Mutating a minibinder against the sulfur carrier protein ThiS

The target is the bacterial sulfur carrier protein ThiS.

Target sequence: MAHISFTPNLQRHLDVPELDVAAASVAEALDAAFASNPRLRGYLLDDQGRLRRHVAVFVDARQVDDRRRLSDPVGPSSEIFVVQALSGG

Starting binder sequence: SILARNRKTFKRNLQALQEFAQEVKREYEAGEVEESEPGLLEAFAYALLDVASKVFPSSAVRDWKRRMTAALDARDFDAILKVLRDMKVAFNN

The predicted pose of the binder on its target:
């Protein structure tokens, strides 16, 4: 299963645990995370379902290319890392 | 095991941060850095140090955190990359 983890600032504010998900794309992986933690969606995505400007997602050390559809492929051993920029910095 | 997972997460996040920091450095030198990138780099660096605390002795992590914080505050990309290289050497030992 793919593994999803979050920056500490995001984890603390939402109390969102890291999780393992079965997914073939970033979109599927995040949908699984949203099902477990519904408030997470609004922090990561805008009203159009696109990654917010202050959010980045990395899959196996590469930044996601498709910020609109999040179609980047994910494998059964992938590491997905979600980063929210520190504001006020 | 938990340790094996933490080591895998650390390895992948270290690789990602090294590439991201090099990209931000290139953009900074070109005058092209995006507004959100310094904040993303900082958040990523602290997230990597958090994972490191689950893999390495606290003294090593404390040293890396001190050096990384100073480098981030100074926008010293060579210092940032040096800390990351030192973490990589420690991981491979």
């Amino acid at each position: 299963m793919a593994h999803i983890s979050f920056t500490p600032n995001l984890q603390r504010h939402l109390d969102v645990p890291e999780l393992d998900v079965a997914a073939a794309s970033v979109a599927e992986a995040l949908d699984a995370a949203f099902a477990s933690n519904p408030r997470l969606r609004g922090y990561l995505l805008d009203d159009q379902g696109r990654l917010r400007r202050h959010v980045a997602v990395f899959v196996d050390a590469r930044q996601v290319d498709d910020r609109r559809r999040l179609s980047d492929p994910v494998g059964p051993s992938s590491e997905i890392f979600v980063v929210q920029a520190l504001s006020g910095g | 095991s938990i340790l094996a997972r933490n080591r895998k997460t650390f390895k992948r996040n270290l690789q990602a941060l090294q590439e991201f920091a090099q990209e931000v450095k290139r953009e900074y030198e070109a005058g092209e850095v995006e507004e959100s990138e310094p904040g993303l780099l900082e958040a990523f660096a602290y997230a990597l140090l958090d994972v490191a605390s689950k893999v390495f002795p606290s003294s090593a992590v404390r040293d890396w955190k001190r050096r990384m914080t100073a480098a981030l505050d100074a926008r010293d990309f060579d210092a940032i990359l040096k800390v990351l290289r030192d973490m990589k050497v420690a991981f491979n030992n």

Every structure and outcome described here is a computed prediction, and none has been measured in the laboratory.

Step 1 makes the mutations R5→Y/L40→Y in the binder's first and second helices, and the modelled interface deteriorates sharply. In the starting design, R5 rests on target H3 and forms a salt bridge with target D20, while L40 sits among target V55, A56, V83, Q84 and A85. The variant cannot be placed on the target with confidence. Tyrosine may be too large for the site at position 40, but the lost arginine could also matter. The starting design remains the incumbent, the best design so far and the basis for the next step.

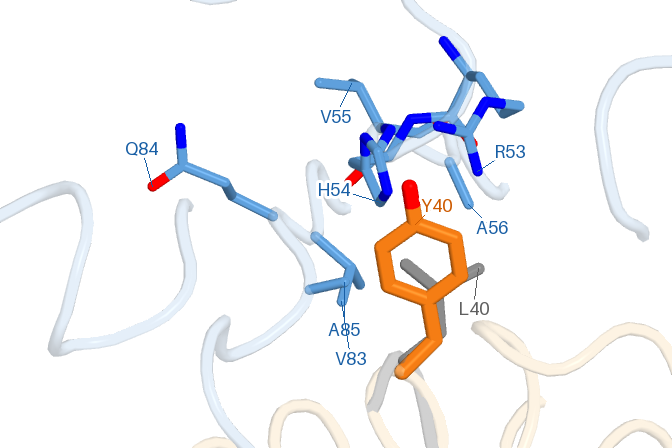
L40→Y laid onto the earlier design's pose near target V55, A56, V83 and A85, with the old side chain gray, the new one orange and target residues blue. The close-ups each come from a single predicted structure, whose polar contacts are dashed; the text goes by what most predictions agree on, which may be fewer bonds.

Step 2 tries L40→I, which is favored by the calculation. Isoleucine keeps leucine's contacts with target A56, V83 and A85, gives up V55 and Q84, and adds H54. The two side chains are equal in size, but isoleucine branches closer to the backbone, a shape that may fit this largely nonpolar patch better. I40 is carried forward.

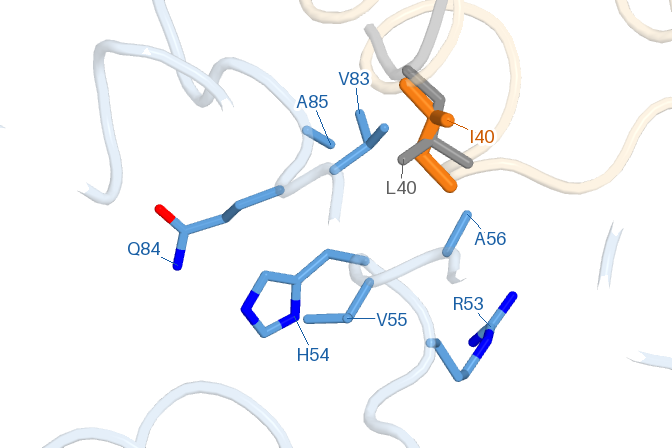
L40→I among target H54, A56, V83 and A85.

Step 3 combines R12→A/E37→K and is predicted to boost binding. In the first helix, R12's salt bridge with target D60 gives way to an alanine lying against target E79. Position 37, in the second helix, holds no steady contact before or after, and a backbone hydrogen bond between binder G39 and target L86 disappears. These contacts do not explain the gain, and neither mutation can be credited alone. Both enter the incumbent.

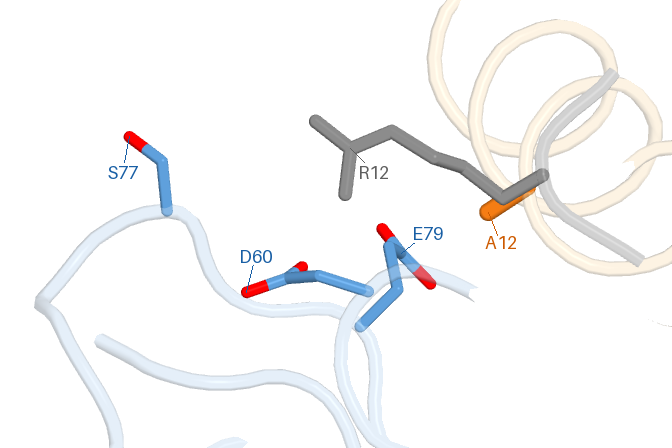
R12→A beside target D60, S77 and E79.

With I40→F in step 4, the design is much less likely to bind, by the model. Phenylalanine touches target H54, V55, A56 and A85 but loses V83, and binder K8, A16 and F20 lose contacts with target E79, F58 and Q63, respectively. Such losses on the neighboring helix suggest that the bulky ring shifts the whole binder. I40 stays.

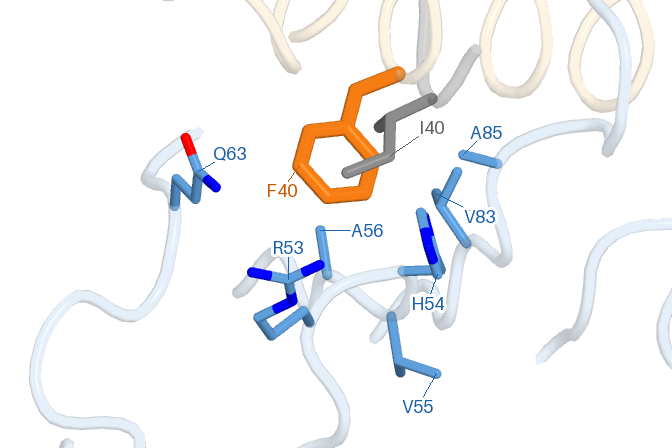
I40→F among target H54, V55, A56, V83 and A85.

Step 5 introduces R5→M/A47→I, a pair strongly disfavored by the calculation. In the incumbent, R5 hydrogen-bonds to target H3 and pairs with D20, while A47, on the second helix, fits against target T7, P8 and F81. No reliable binding arrangement emerges for the variant. Methionine cannot replace arginine's charge, and isoleucine may crowd a space suited to a methyl group, so either could be responsible. Neither is kept.

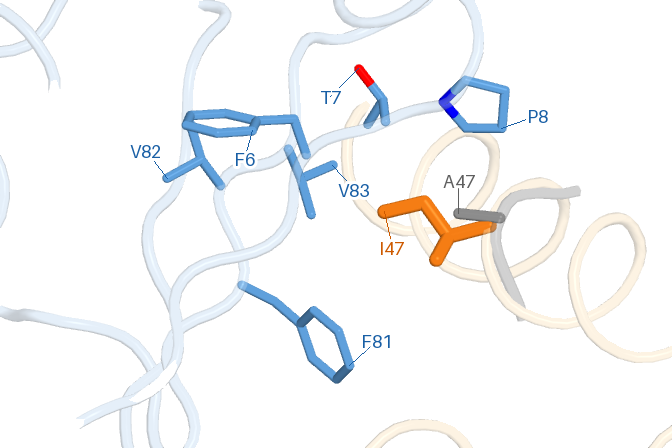
A47→I near target T7, P8, F81 and V83.

Step 6 makes K65→R in the third helix, and the modelled interface is essentially unchanged. Neither side chain has a lasting contact with the target, and both carry the same charge. Elsewhere, binder G39 regains its backbone bond to target L86 and binder D50 leaves target P8, with no evident net effect. The incumbent keeps K65.

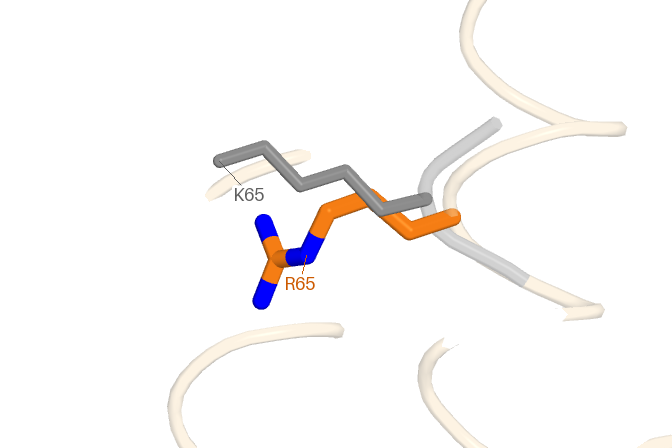
K65→R, with no target residue close enough to be drawn.

Step 7 tests E19→R in the first helix, and the modelled interface improves greatly. Glutamate only grazes target A61, whereas arginine donates a hydrogen bond to that residue's backbone and lies along target R62. These gains appear to outweigh the repulsion expected between neighboring arginines. They also come with losses further up the helix, where binder R5 parts from target D20, and binder K8 and T9 from target E79. R19 joins the incumbent.

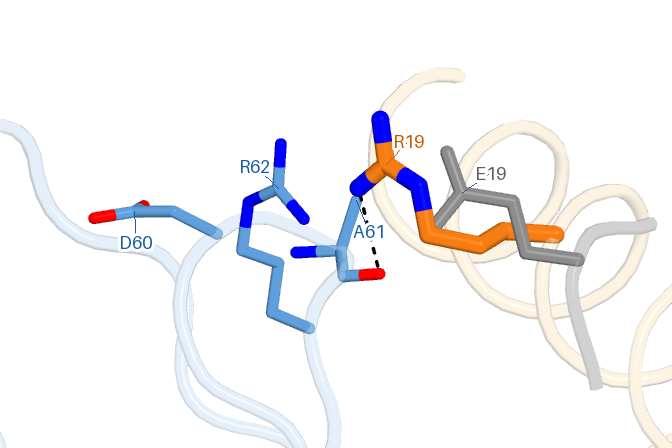
E19→R beside target D60, A61 and R62.

In step 8, S36→D in the second helix leaves predicted binding about the same. Serine leans on target R53 and hydrogen-bonds to its backbone. Aspartate replaces that bond with a salt bridge to R53 and a hydrogen bond to target H54. The cost of stripping water from a charged group may cancel the benefit, and S36 is retained.

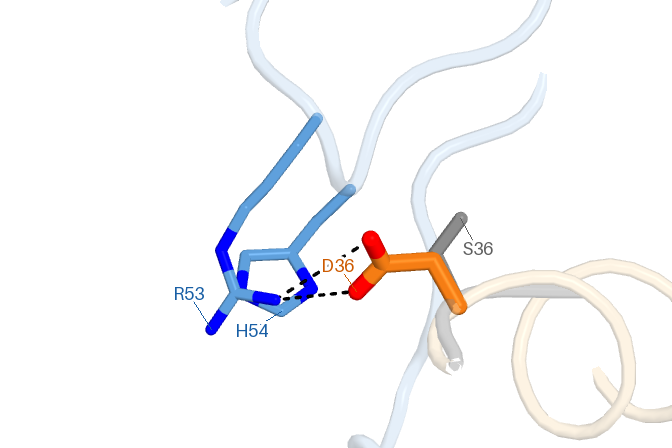
S36→D beside target R53 and H54.

Step 9, R19→N/D50→L, is predicted to diminish binding severely. Asparagine preserves the hydrogen bond to the backbone of target A61 but no longer lies against R62. On the second helix, leucine touches target P8 as aspartate did, without the charge. Binder R5, K8 and T9 recover polar contacts with the target, yet these do not rescue the variant. This step cannot separate the two mutations, and both are dropped.

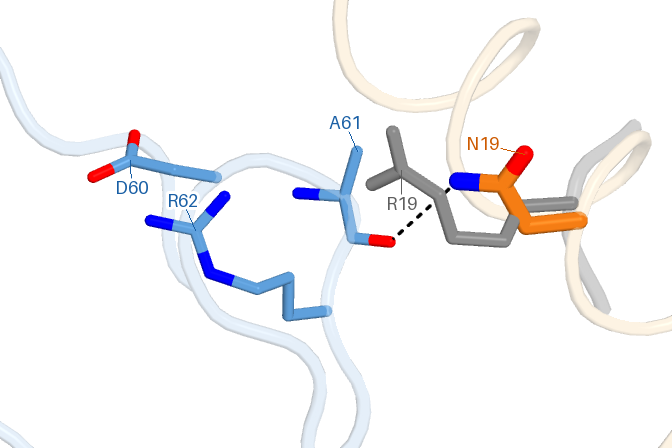
R19→N near target D60, A61 and R62.

Step 10 changes the same positions with R19→F/D50→E, and the calculation again strongly disfavors the result. Phenylalanine rests on target A61, but its ring cannot donate the hydrogen bond, and the R62 contact goes too. Glutamate keeps the charge and the contact with target P8, though it is longer. Losing arginine's interactions is a plausible cause, but the extra length at position 50 may also count. The incumbent stands.

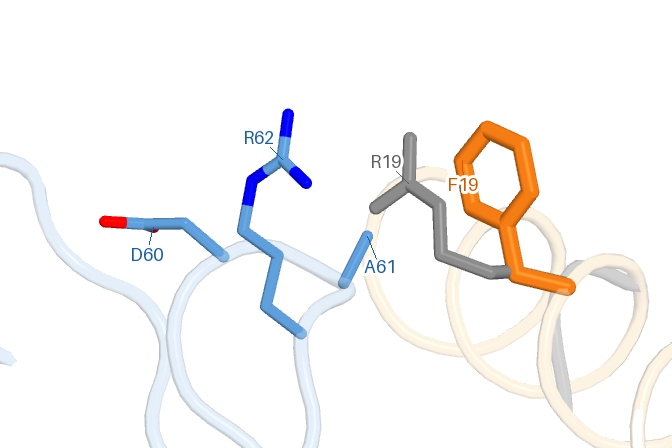
R19→F near target D60, A61 and R62.

After A43→S in step 11, the design is about as likely to bind as the incumbent, by the model. This second-helix alanine touches target A85 and L86. Serine keeps A85, loses L86 and hydrogen-bonds to the backbone of target Q84. It looks like an even trade between small side chains, and A43 remains.

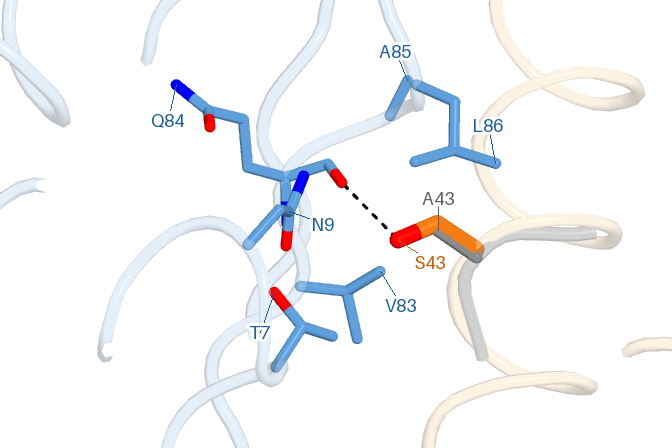
A43→S beside target Q84, A85 and L86.

Step 12 makes D50→L alone, and the modelled interface deteriorates badly. Leucine still meets target P8, while elsewhere binder R19 slips off target R62 and several salt bridges rearrange. The local contact does not explain the drop, though the site may prefer a short, charged side chain. This mutation could by itself account for step 9, which leaves the effect of R19→N unresolved. D50 is kept.

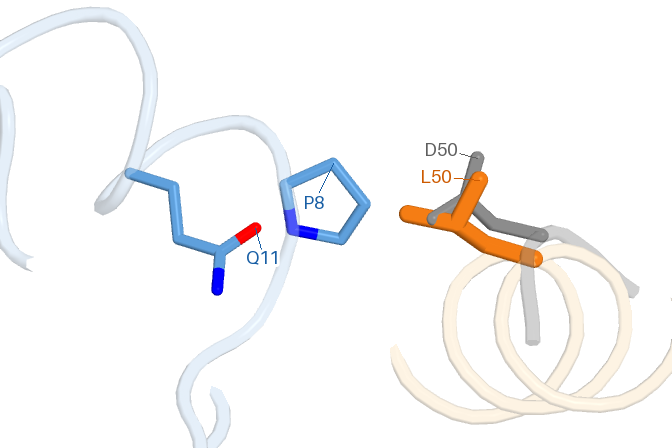
D50→L near target P8 and Q11.

Step 13 pairs R5→L/F44→D, making the design far less likely to bind, by the model. In the incumbent, F44 projects from the second helix into a hydrophobic patch of target F58, F81 and V83, and R5 touches target H3 and forms a salt bridge with E79. The variant has no dependable docked position. Burying a carboxylate in place of the aromatic ring is probably costly, although the change at position 5 may contribute. Both are discarded.

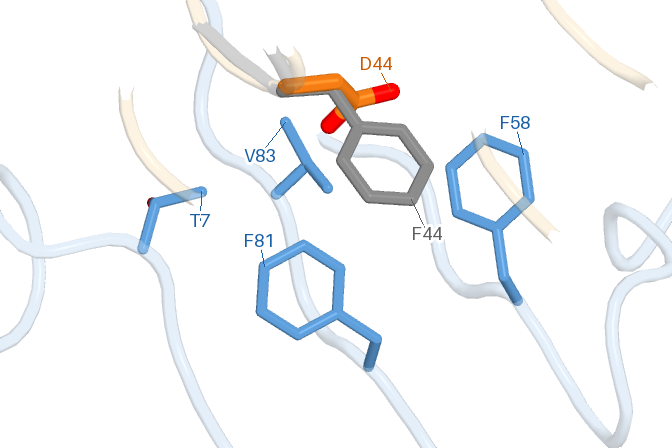
F44→D laid onto the earlier design's pose near target T7, F58, F81 and V83.

Step 14 tries G39→Q, which the calculation neither favors nor disfavors. Glycine, in the second helix, only brushes target A85 and L86, whereas glutamine reaches target H54 with a hydrogen bond. Binder I40 also picks up H54, but binder A43 loses target L86, so gains and losses may balance. The incumbent keeps G39.

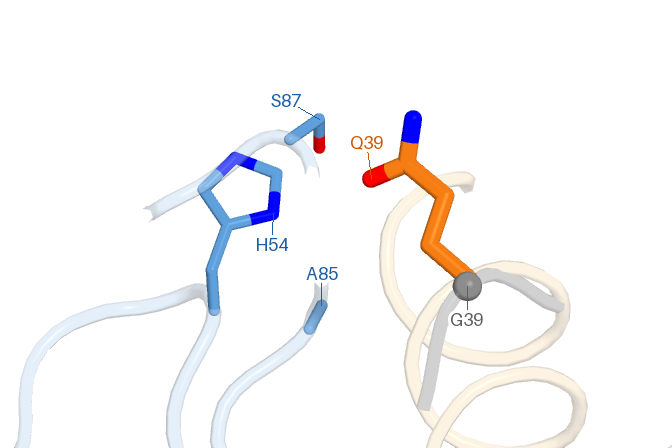
G39→Q near target H54, A85 and S87.

In step 15, D50→V is predicted to diminish binding greatly. Valine maintains the contact with target P8. On the first helix, binder Q15 loses target A61 while R5, K8 and F20 gain contacts, which offers no clear explanation. Since valine and leucine both fare poorly, the missing carboxylate is a likelier cause than size alone. Aspartate stays.

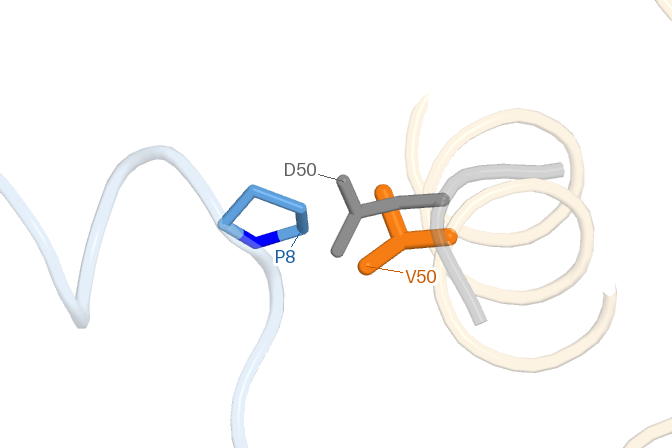
D50→V beside target P8.

Step 16 introduces A16→Y/F44→Y, and the modelled interface deteriorates steeply. In the incumbent, A16 on the first helix sits against target F58 and A61, and F44 meets that same F58 from the second helix. The model cannot settle on a placement for the variant. A ring may not fit at position 16, and a hydroxyl at 44 may lack a partner in nonpolar surroundings, but the effects are not separated. Neither mutation is adopted.

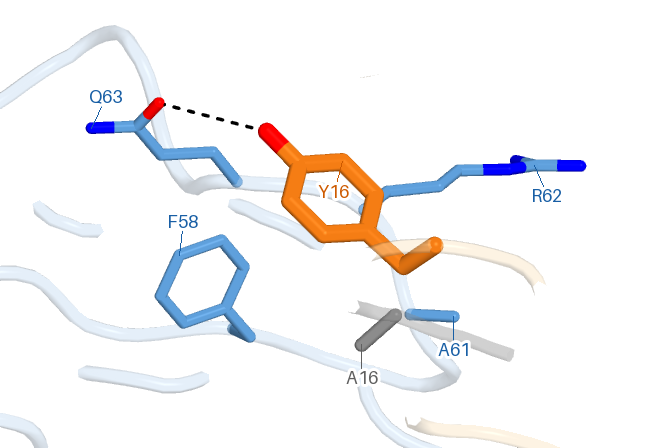
A16→Y near target F58, A61, R62 and Q63.

Step 17 makes K37→R/A43→I, which is heavily disfavored by the calculation. Arginine turns a glancing contact with target Q63 into a hydrogen bond. Isoleucine keeps target A85 and exchanges L86 for T7 and V83, while binder R19 loses its bond to the backbone of target A61. Added bulk at position 43 may shift the binder, though a role for R37 cannot be excluded. The incumbent is unchanged.

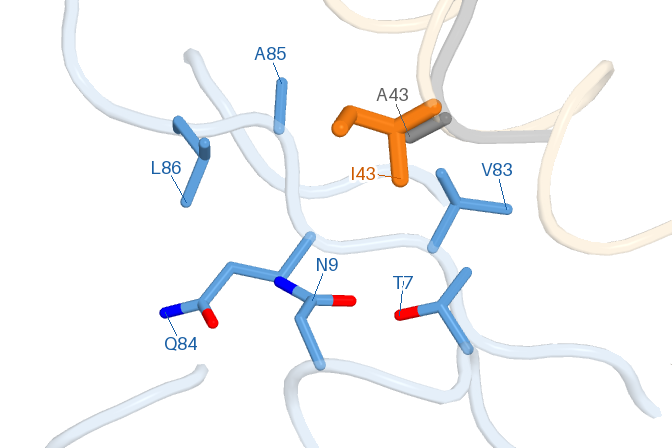
A43→I among target T7, V83, A85 and L86.

Step 18 tests A43→W, and the design is much less likely to bind, by the model. Tryptophan retains target A85 and L86, reaches N9 and hydrogen-bonds to the L86 backbone, and binder K8 and F20 gain contacts too. The added contacts do not account for the result. Together with the tolerance of serine, it suggests that position 43 has room only for a small residue. A43 is retained.

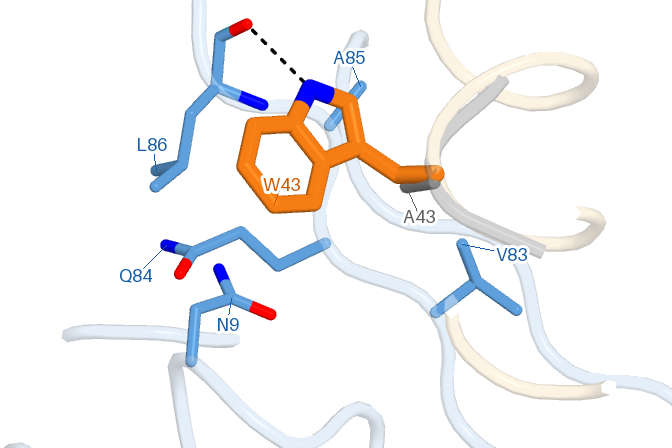
A43→W near target N9, A85 and L86.

The best design overall carries R12→A/E19→R/E37→K/L40→I, and the calculation strongly favors it over the start, with a confidently predicted interface.

Final binder sequence: SILARNRKTFKANLQALQRFAQEVKREYEAGEVEESKPGILEAFAYALLDVASKVFPSSAVRDWKRRMTAALDARDFDAILKVLRDMKVAFNN

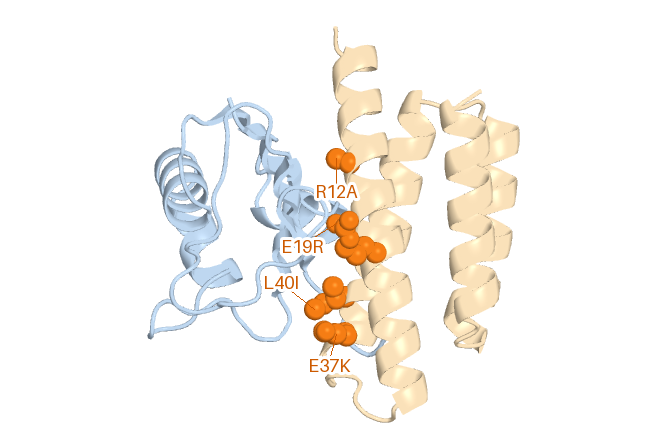
The whole final complex, with the target pale blue, the binder pale orange and the side chains that differ from the start as orange spheres.

Against ThiS, the predictions favor a binder whose first two helices cover the nonpolar surface around target A56, F58, F81 and V83. Binder F20, I40 and F44 supply that cover. Position 40 does best with isoleucine and poorly with an aromatic ring. Phenylalanine appears to suit position 44, although its replacements are tested only alongside other mutations. Around this core, the predictions favor keeping binder A16, A43 and A47 small. The evidence is direct at 43, where serine is tolerated and tryptophan is not, and rests on paired mutations at 16 and 47.

At the polar edges, the predictions favor arginine at binder position 19, reaching the backbone of target A61, and aspartate at 50, beside target P8. Binder A12 and K37 are favored as a pair, while new polar contacts from positions 36 and 39 bring no clear predicted benefit. The changes to avoid, by the model, are bulk where the helices lie close to the target, leucine or valine at position 50, and probably charged or polar groups in the hydrophobic center.